Biochemist: What surface does this minibinder cover on Prp, the ribosomal-processing cysteine protease from Allobaculum?

Structural biologist: A largely nonpolar helical face and a neighboring strand, with charged residues around the rim. The structures and binding effects we discuss are all inferred by computation, not observed.

Biochemist: The target sequence is: MIRITVDLNQRNDIVSLQITGHADSAPYGKDLVCAGVSAVAITGLNAIDELFPDACDLECSNNRIRAAVRKPNAELQTALLMLATQLRNLAEDSAEYVTMETRQL

The starting binder is: SFYLLRNASPAERELNRRAYRIVILGPFDAAALDALAREYTGERATYILSQYLLAGAFLARRRGDEYVMEALREIARKHRDLFPEVVEILDQ

A model of the two together, with the target as the first chain:
């Protein structure tokens, strides 16, 4: 099961995006849905990091992919929202394997 | 992490940009992707390519693109010593 978590602040800005449920030595599950969702998130976060250098703290470890906003700006928020929207659409198409949760901090 | 580009070399960043163009933006070009797997070596290059093989296959399955799916399987199998986990996933 892949779990996607989006954390919002009181202004409804994305402050973190997290994906859990895979291991680094096998960073993808043993099936294409889990592996594919993880790969889409990784490629998306790398694109965001290229566009907004140093704006996020990024982590990819055994069973966790995480971006946490460090230098907020409106264009970064639009890019994060686009990625979160893509992941939500993928989760809805694969709800047996992928869940997505939005949390208000 | 090998999947994050923050500490990547210029060559690794160029590999990522070229693979993204071929697999994500398109049009898909199997020969060009295979050439990248031959041209770029090293552990991080292998991980970069593995993420595009998996993302490409997932997206191809979603749209029913059997041609792209089989091309990605063939590239992974051809380079099985680099992508044993990818071959395992795509052959399911």
């Amino acid at each position: 099961m892949i779990r996607i978590t989006v954390d919002l602040n009181q202004r409804n800005d994305i402050v973190s995006l997290q994906i859990t449920g895979h291991a680094d030595s096998a960073p993808y599950g043993k099936d294409l849905v889990c592996a594919g969702v993880s790969a889409v998130a990784i490629t998306g976060l790398n694109a965001i990091d290229e566009l907004f250098p140093d704006a996020c703290d990024l982590e990819c470890s055994n069973n966790r992919i995480r971006a946490a906003v460090r230098k907020p700006n409106a264009e970064l928020q639009t890019a994060l929202l686009m990625l979160a929207t893509q992941l939500r659409n993928l989760a809805e198409d694969s709800a047996e394997y992928v869940t997505m949760e939005t949390r208000q901090l | 992490s090998f999947y994050l580009l923050r500490n990547a070399s210029p060559a690794e960043r160029e590999l990522n940009r070229r693979a993204y163009r071929i697999v994500i933006l398109g049009p898909f070009d199997a020969a060009a992707l295979d050439a990248l797997a031959r041209e770029y070596t090293g552990e991080r290059a292998t991980y970069i390519l593995s993420q595009y093989l998996l993302a490409g296959a997932f997206l191809a399955r979603r749209r029913g693109d059997e041609y792209v799916m089989e091309a990605l399987r063939e590239i992974a199998r051809k380079h099985r010593d680099l992508f044993p986990e990818v071959v395992e996933i795509l052959d399911q």

Each step mutates the parent, meaning the best binder so far. The first is S1L with R61F. S1 touches the target's C60 and hydrogen-bonds to its backbone, while R61, in helix 3, lies against the target's L32. Can I order this without worrying about losing binding?

Structural biologist: No, predicted binding drops. F61 still meets L32, but L1 has no stable contact. Losing the serine's hydrogen bond may matter, though the mutations aren't separated.

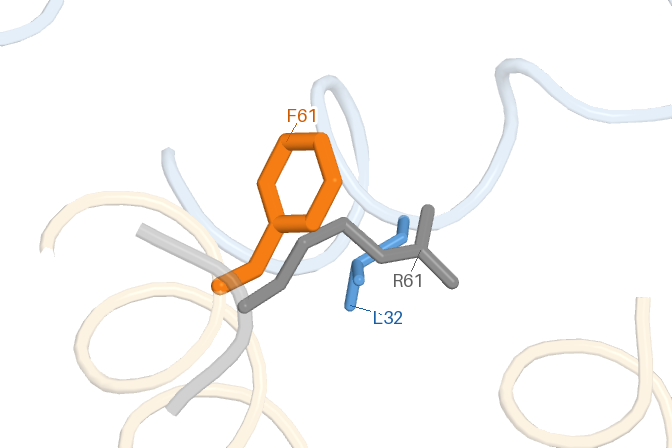
R61F near the target's L32, with the old side chain gray, the new one orange and target residues blue. Dashes in these pictures mark polar contacts in a single prediction; the description keeps to bonds found in a majority of the models.

Biochemist: Next are R6E, I89Y and L90M. R6 forms a salt bridge to the target's D49, bonds to its C56 backbone and touches its L58. I89 rests on the target's K30 and L32, and the binder's L90 grazes L32. Is binding stronger than the parent's?

Structural biologist: No, it is predicted to be far weaker. The variant has no reliable placement on the target, so contacts can't identify the cause. We keep the starting design.

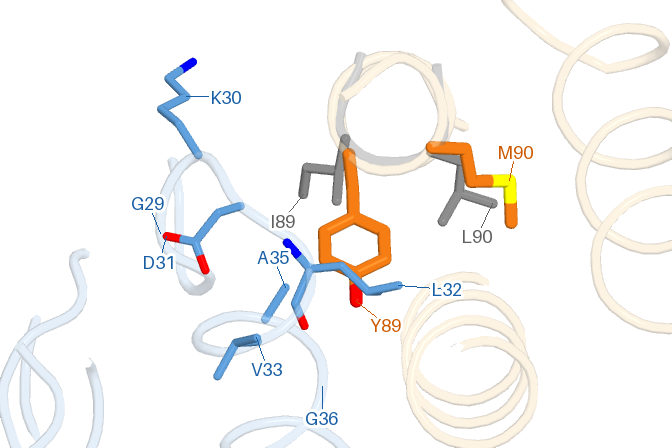
I89Y and L90M, overlaid on the parent's pose, near the target's K30, D31 and L32.

Biochemist: Do S1V and E88V cost us anything? S1 holds the target's C60, and E88 pairs with its K30.

Structural biologist: Yes, a large loss is predicted. Neither valine keeps a lasting contact. They remove a hydrogen bond and a salt bridge at opposite ends of the interface, and either could contribute.

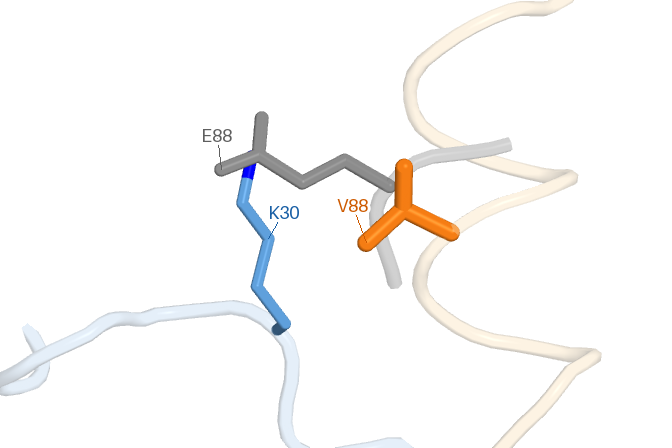
E88V beside the target's K30.

Biochemist: L4 lies along the target's strand at L58, E59 and C60, and E88 has that K30 salt bridge. Is L4I with E88P safe to order?

Structural biologist: No, binding likely drops. I4 retains only L58, and P88 loses K30. Isoleucine branches near the backbone and may cover the strand less well, while proline could also disturb helix 5.

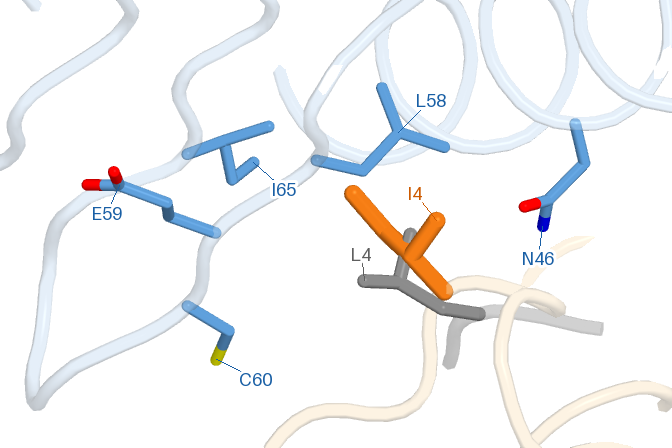
L4I by the target's L58, E59 and C60.

Biochemist: Now R6D, Y52F and R62G. R6 engages the target's D49, C56 and L58. Y52 sits on its T43, and R62 touches its L90 and pairs with its D93. Does binding strengthen?

Structural biologist: Yes, the predicted gain is large, and this becomes the parent. F52 stays on T43 without the hydroxyl, D6 has no consistent partner, and G62 only brushes D93. Phenylalanine may suit the threonine's methyl group, and exposed salt bridges often contribute little, but the contacts don't explain such a gain.

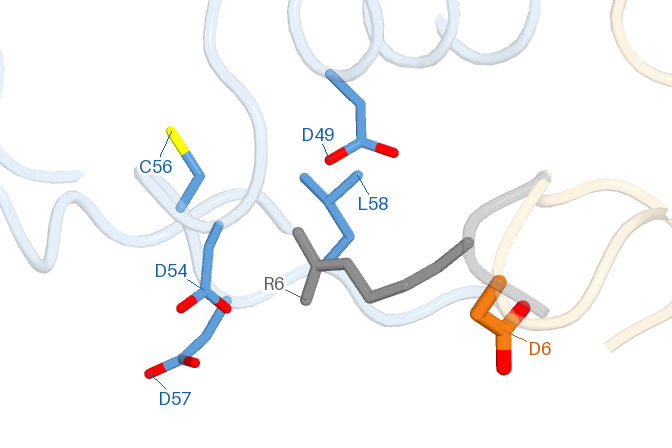
R6D near the target's D49, C56 and L58.

Biochemist: What do L5V, D6R and G62Q cost? L5 touches the target's N46 and bonds to it through the backbone, D6 is unengaged, and G62 skims the target's D93.

Structural biologist: Nothing apparent; predicted binding holds, and the parent stays. V5 keeps both N46 interactions, R6 regains its old partners, and Q62 reaches the target's L90. Extra contacts need not mean a better design.

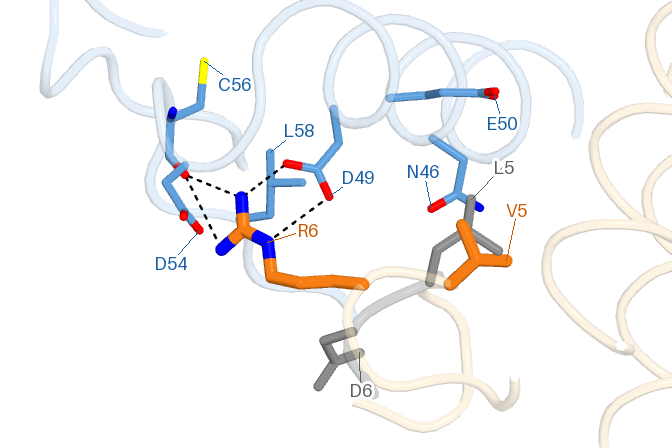
D6R and L5V near the target's N46, D49, C56 and L58.

Biochemist: In helix 3, F52 rests on the target's T43 and L54 on its A35. Can I order F52M with L54N without losing binding?

Structural biologist: No, expect a large drop. M52 still meets T43, but N54 only grazes A35, G36 and A39. A polar amide probably suits that nonpolar patch poorly, and losing the ring at 52 may add to it.

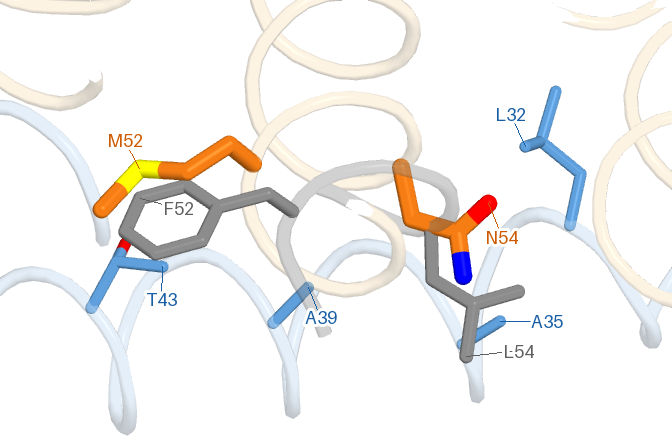
L54N and F52M against the target's A35, A39 and T43.

Biochemist: Does L5V with R61Q bind more strongly than the parent? L5 is on the target's N46, and R61 on its L32.

Structural biologist: No, modelled binding weakens. Both contacts survive, although the binder's Y3 loses its backbone bond to N46. Since L5V was tolerated in other company, I suspect R61Q, but the contacts give no clear reason.

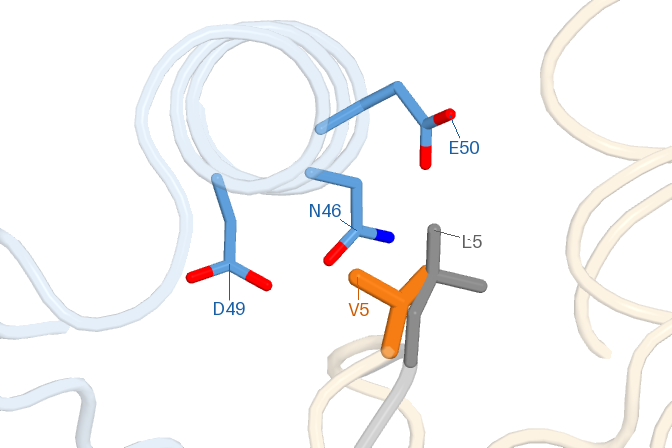
L5V beside the target's N46, D49 and E50.

Biochemist: Is there a cost to just L5V and D6R? Again, L5 holds the target's N46 and D6 has no regular partner.

Structural biologist: No, binding is predicted to stay level, so we keep the parent. V5 preserves the N46 bond, which needs only backbone, and R6 recovers the D49 salt bridge. That bridge seems to add little, suggesting the earlier gain came from Y52F, R62G or both.

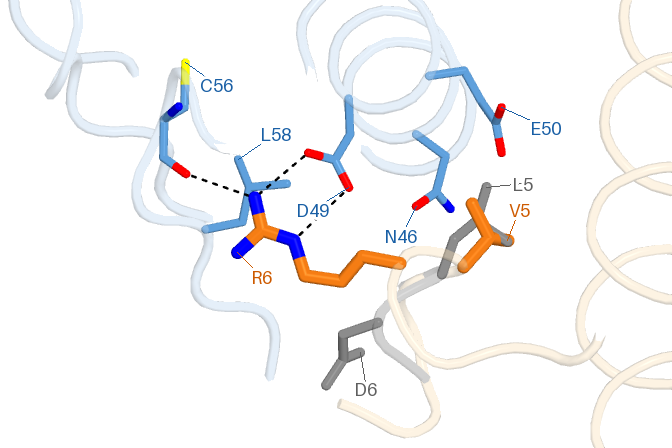
L5V and D6R by the target's N46, D49, C56 and L58.

Biochemist: Can I safely order L4F with F58M? L4 covers the target's L58, E59 and C60, and the binder's F58 covers the target's L32, V33, G36, V37 and L90.

Structural biologist: Yes, binding should improve, and this is the new parent. F4 keeps the strand contacts and adds I42 and L45, while M58 trades V37 for V40. The ring plausibly fills the space between target strand and helix, and flexible methionine may fit its pocket better. Neither can take sole credit.

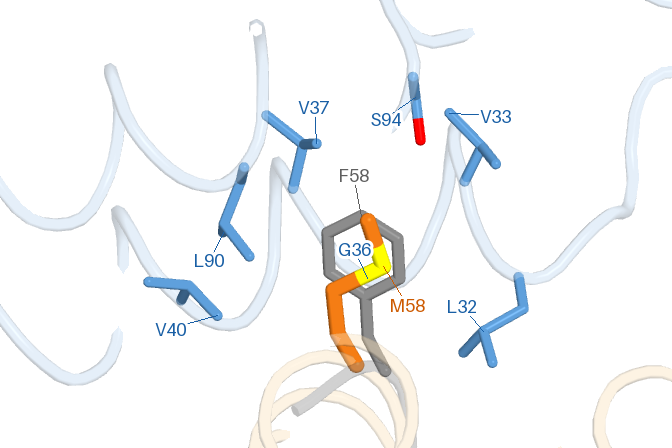
F58M among the target's L32, V33, G36, V37, V40 and L90.

Biochemist: Then F52Y, L54H and M58S. F52 touches the target's T43, L54 its A35, and M58 that pocket from L32 to L90. Does stronger binding result?

Structural biologist: No, computed binding is far weaker. Y52 and H54 keep their partners, but S58 reaches only G36. Serine probably leaves the hydrophobic pocket unfilled, and the other mutations add polarity to the same face.

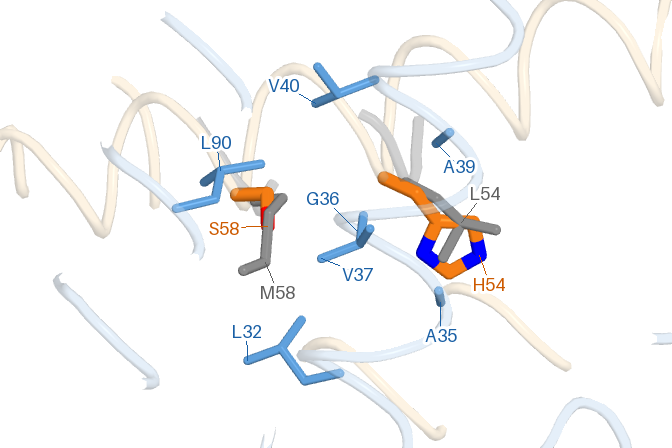
M58S and L54H facing the target's L32, A35, G36, V40 and L90.

Biochemist: Do we lose anything with L54I and Q92E? L54 is on the target's A35, while Q92 bonds to its K30 backbone and touches its D31.

Structural biologist: No, predicted binding is about the same, and the parent stands. I54 covers A35 and A39, consistent with a preference for hydrophobic residues there. E92 hardly reaches K30, so that hydrogen bond looks dispensable, unless the mutations offset each other.

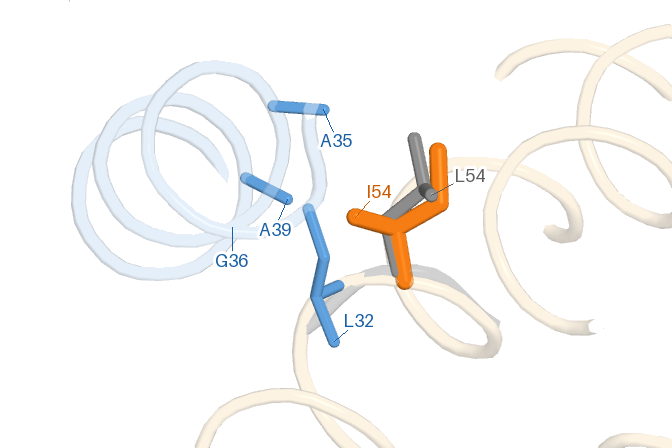
L54I over the target's A35 and A39.

Biochemist: Can I order Y3V, L5F and L59V without worry? Y3 touches the target's C60 and L5 its N46. The binder's L59 lies against the target's V40, Q86 and L90.

Structural biologist: No, binding likely falls. V3 contacts I42 and C60 and bonds to N46 through its backbone, but F5 loses its own N46 bond, and F4 leaves I42. V59 only skims V40 and Q86. The rearranged loop or the shorter reach at 59 could be responsible.

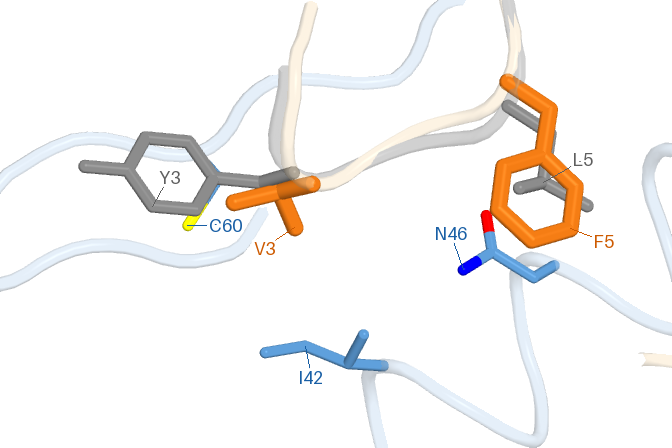
L5F and Y3V near the target's I42, N46 and C60.

Biochemist: A57 touches the target's L32, and I89 its K30, D31 and L32. Do A57V and I89V beat the parent?

Structural biologist: No, they roughly match it in the prediction, so it stays. V89 keeps K30 and L32, while V57 only brushes L32 and the binder's M58 slips off it. This edge seems to tolerate modest aliphatic changes.

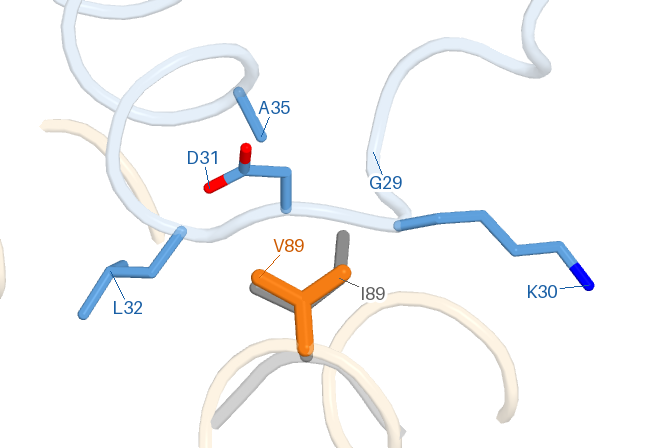
I89V beside the target's K30, D31 and L32.

Biochemist: What about the cost of Y20Q with A55G? Y20, in helix 1, rests on the target's A47, and A55 on its A39 and V40.

Structural biologist: The predicted loss is large. Q20 scarcely meets T43 and A47, and G55 only grazes G36, A39 and V40. Both remove nonpolar surface, and glycine may also loosen helix 3.

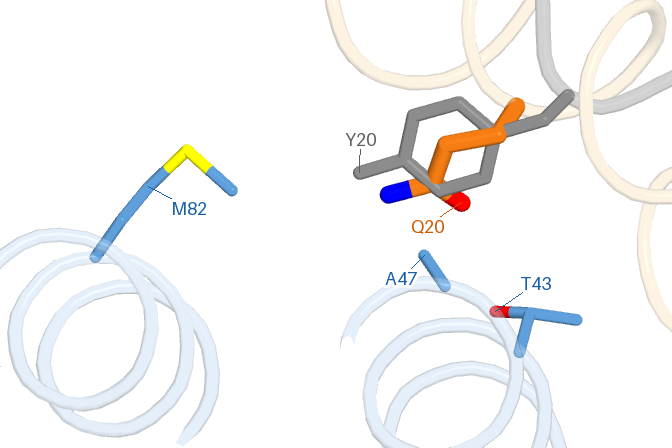
Y20Q near the target's T43, A47 and M82.

Biochemist: And can I order Y20M with Q92K? Y20 covers the target's A47, and Q92 engages its K30 backbone and D31.

Structural biologist: No, binding is expected to drop sharply. K92 keeps the backbone bond but loses D31, and M20 makes only glancing contact with T43 and A47. Both variants lacking Y20 fare badly, which suggests its ring matters, although lysine near K30 could also be unfavorable.

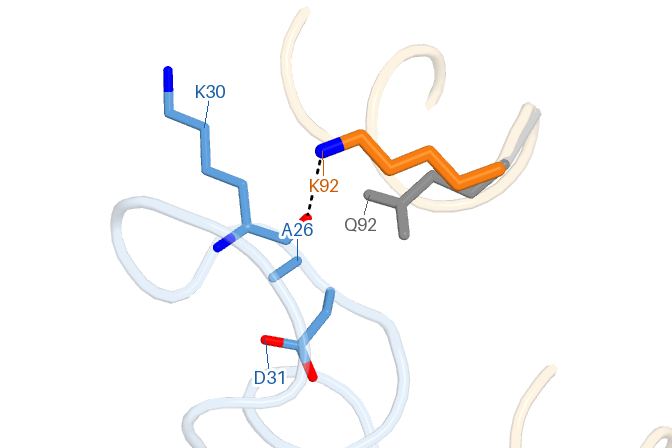
Q92K near the target's K30 and D31.

Biochemist: Which design is best overall?

Structural biologist: The one carrying L4F, R6D, Y52F, F58M and R62G. It is predicted to bind far better than the start, with a confidently modelled interface.

Its sequence is: SFYFLDNASPAERELNRRAYRIVILGPFDAAALDALAREYTGERATYILSQFLLAGAMLARGRGDEYVMEALREIARKHRDLFPEVVEILDQ

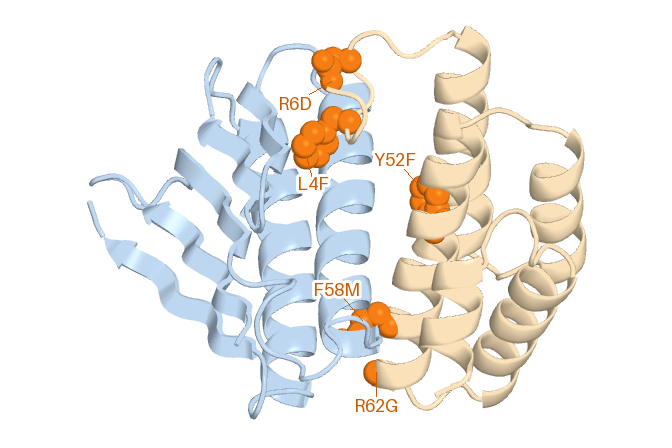
The final complex, with the target pale blue, the binder pale orange and side chains that differ from the start as orange spheres.

Biochemist: So what does this target want from a binder?

Structural biologist: The predictions favor a hydrophobic helix 3 laid against the target's helical face, though every step combines mutations, so individual preferences are inferences. They favor phenylalanine at binder position 52 on T43, leucine or isoleucine at 54 on A35, and alanine at 55 on A39 and V40. Long nonpolar side chains, M58 and L59, suit the region around the target's V40 and L90.

Beside that core, they favor the binder's F4 between the target's helix and strand, a backbone bond from position 5 to N46, and Y20 on A47. The binder's S1, R61 and E88 look worth keeping, whereas salt bridges to the target's D49 and D93 appear optional. What the predictions discourage is polar residues at 54 or 58, shrinking 55 or 59, and giving up the ring at 20.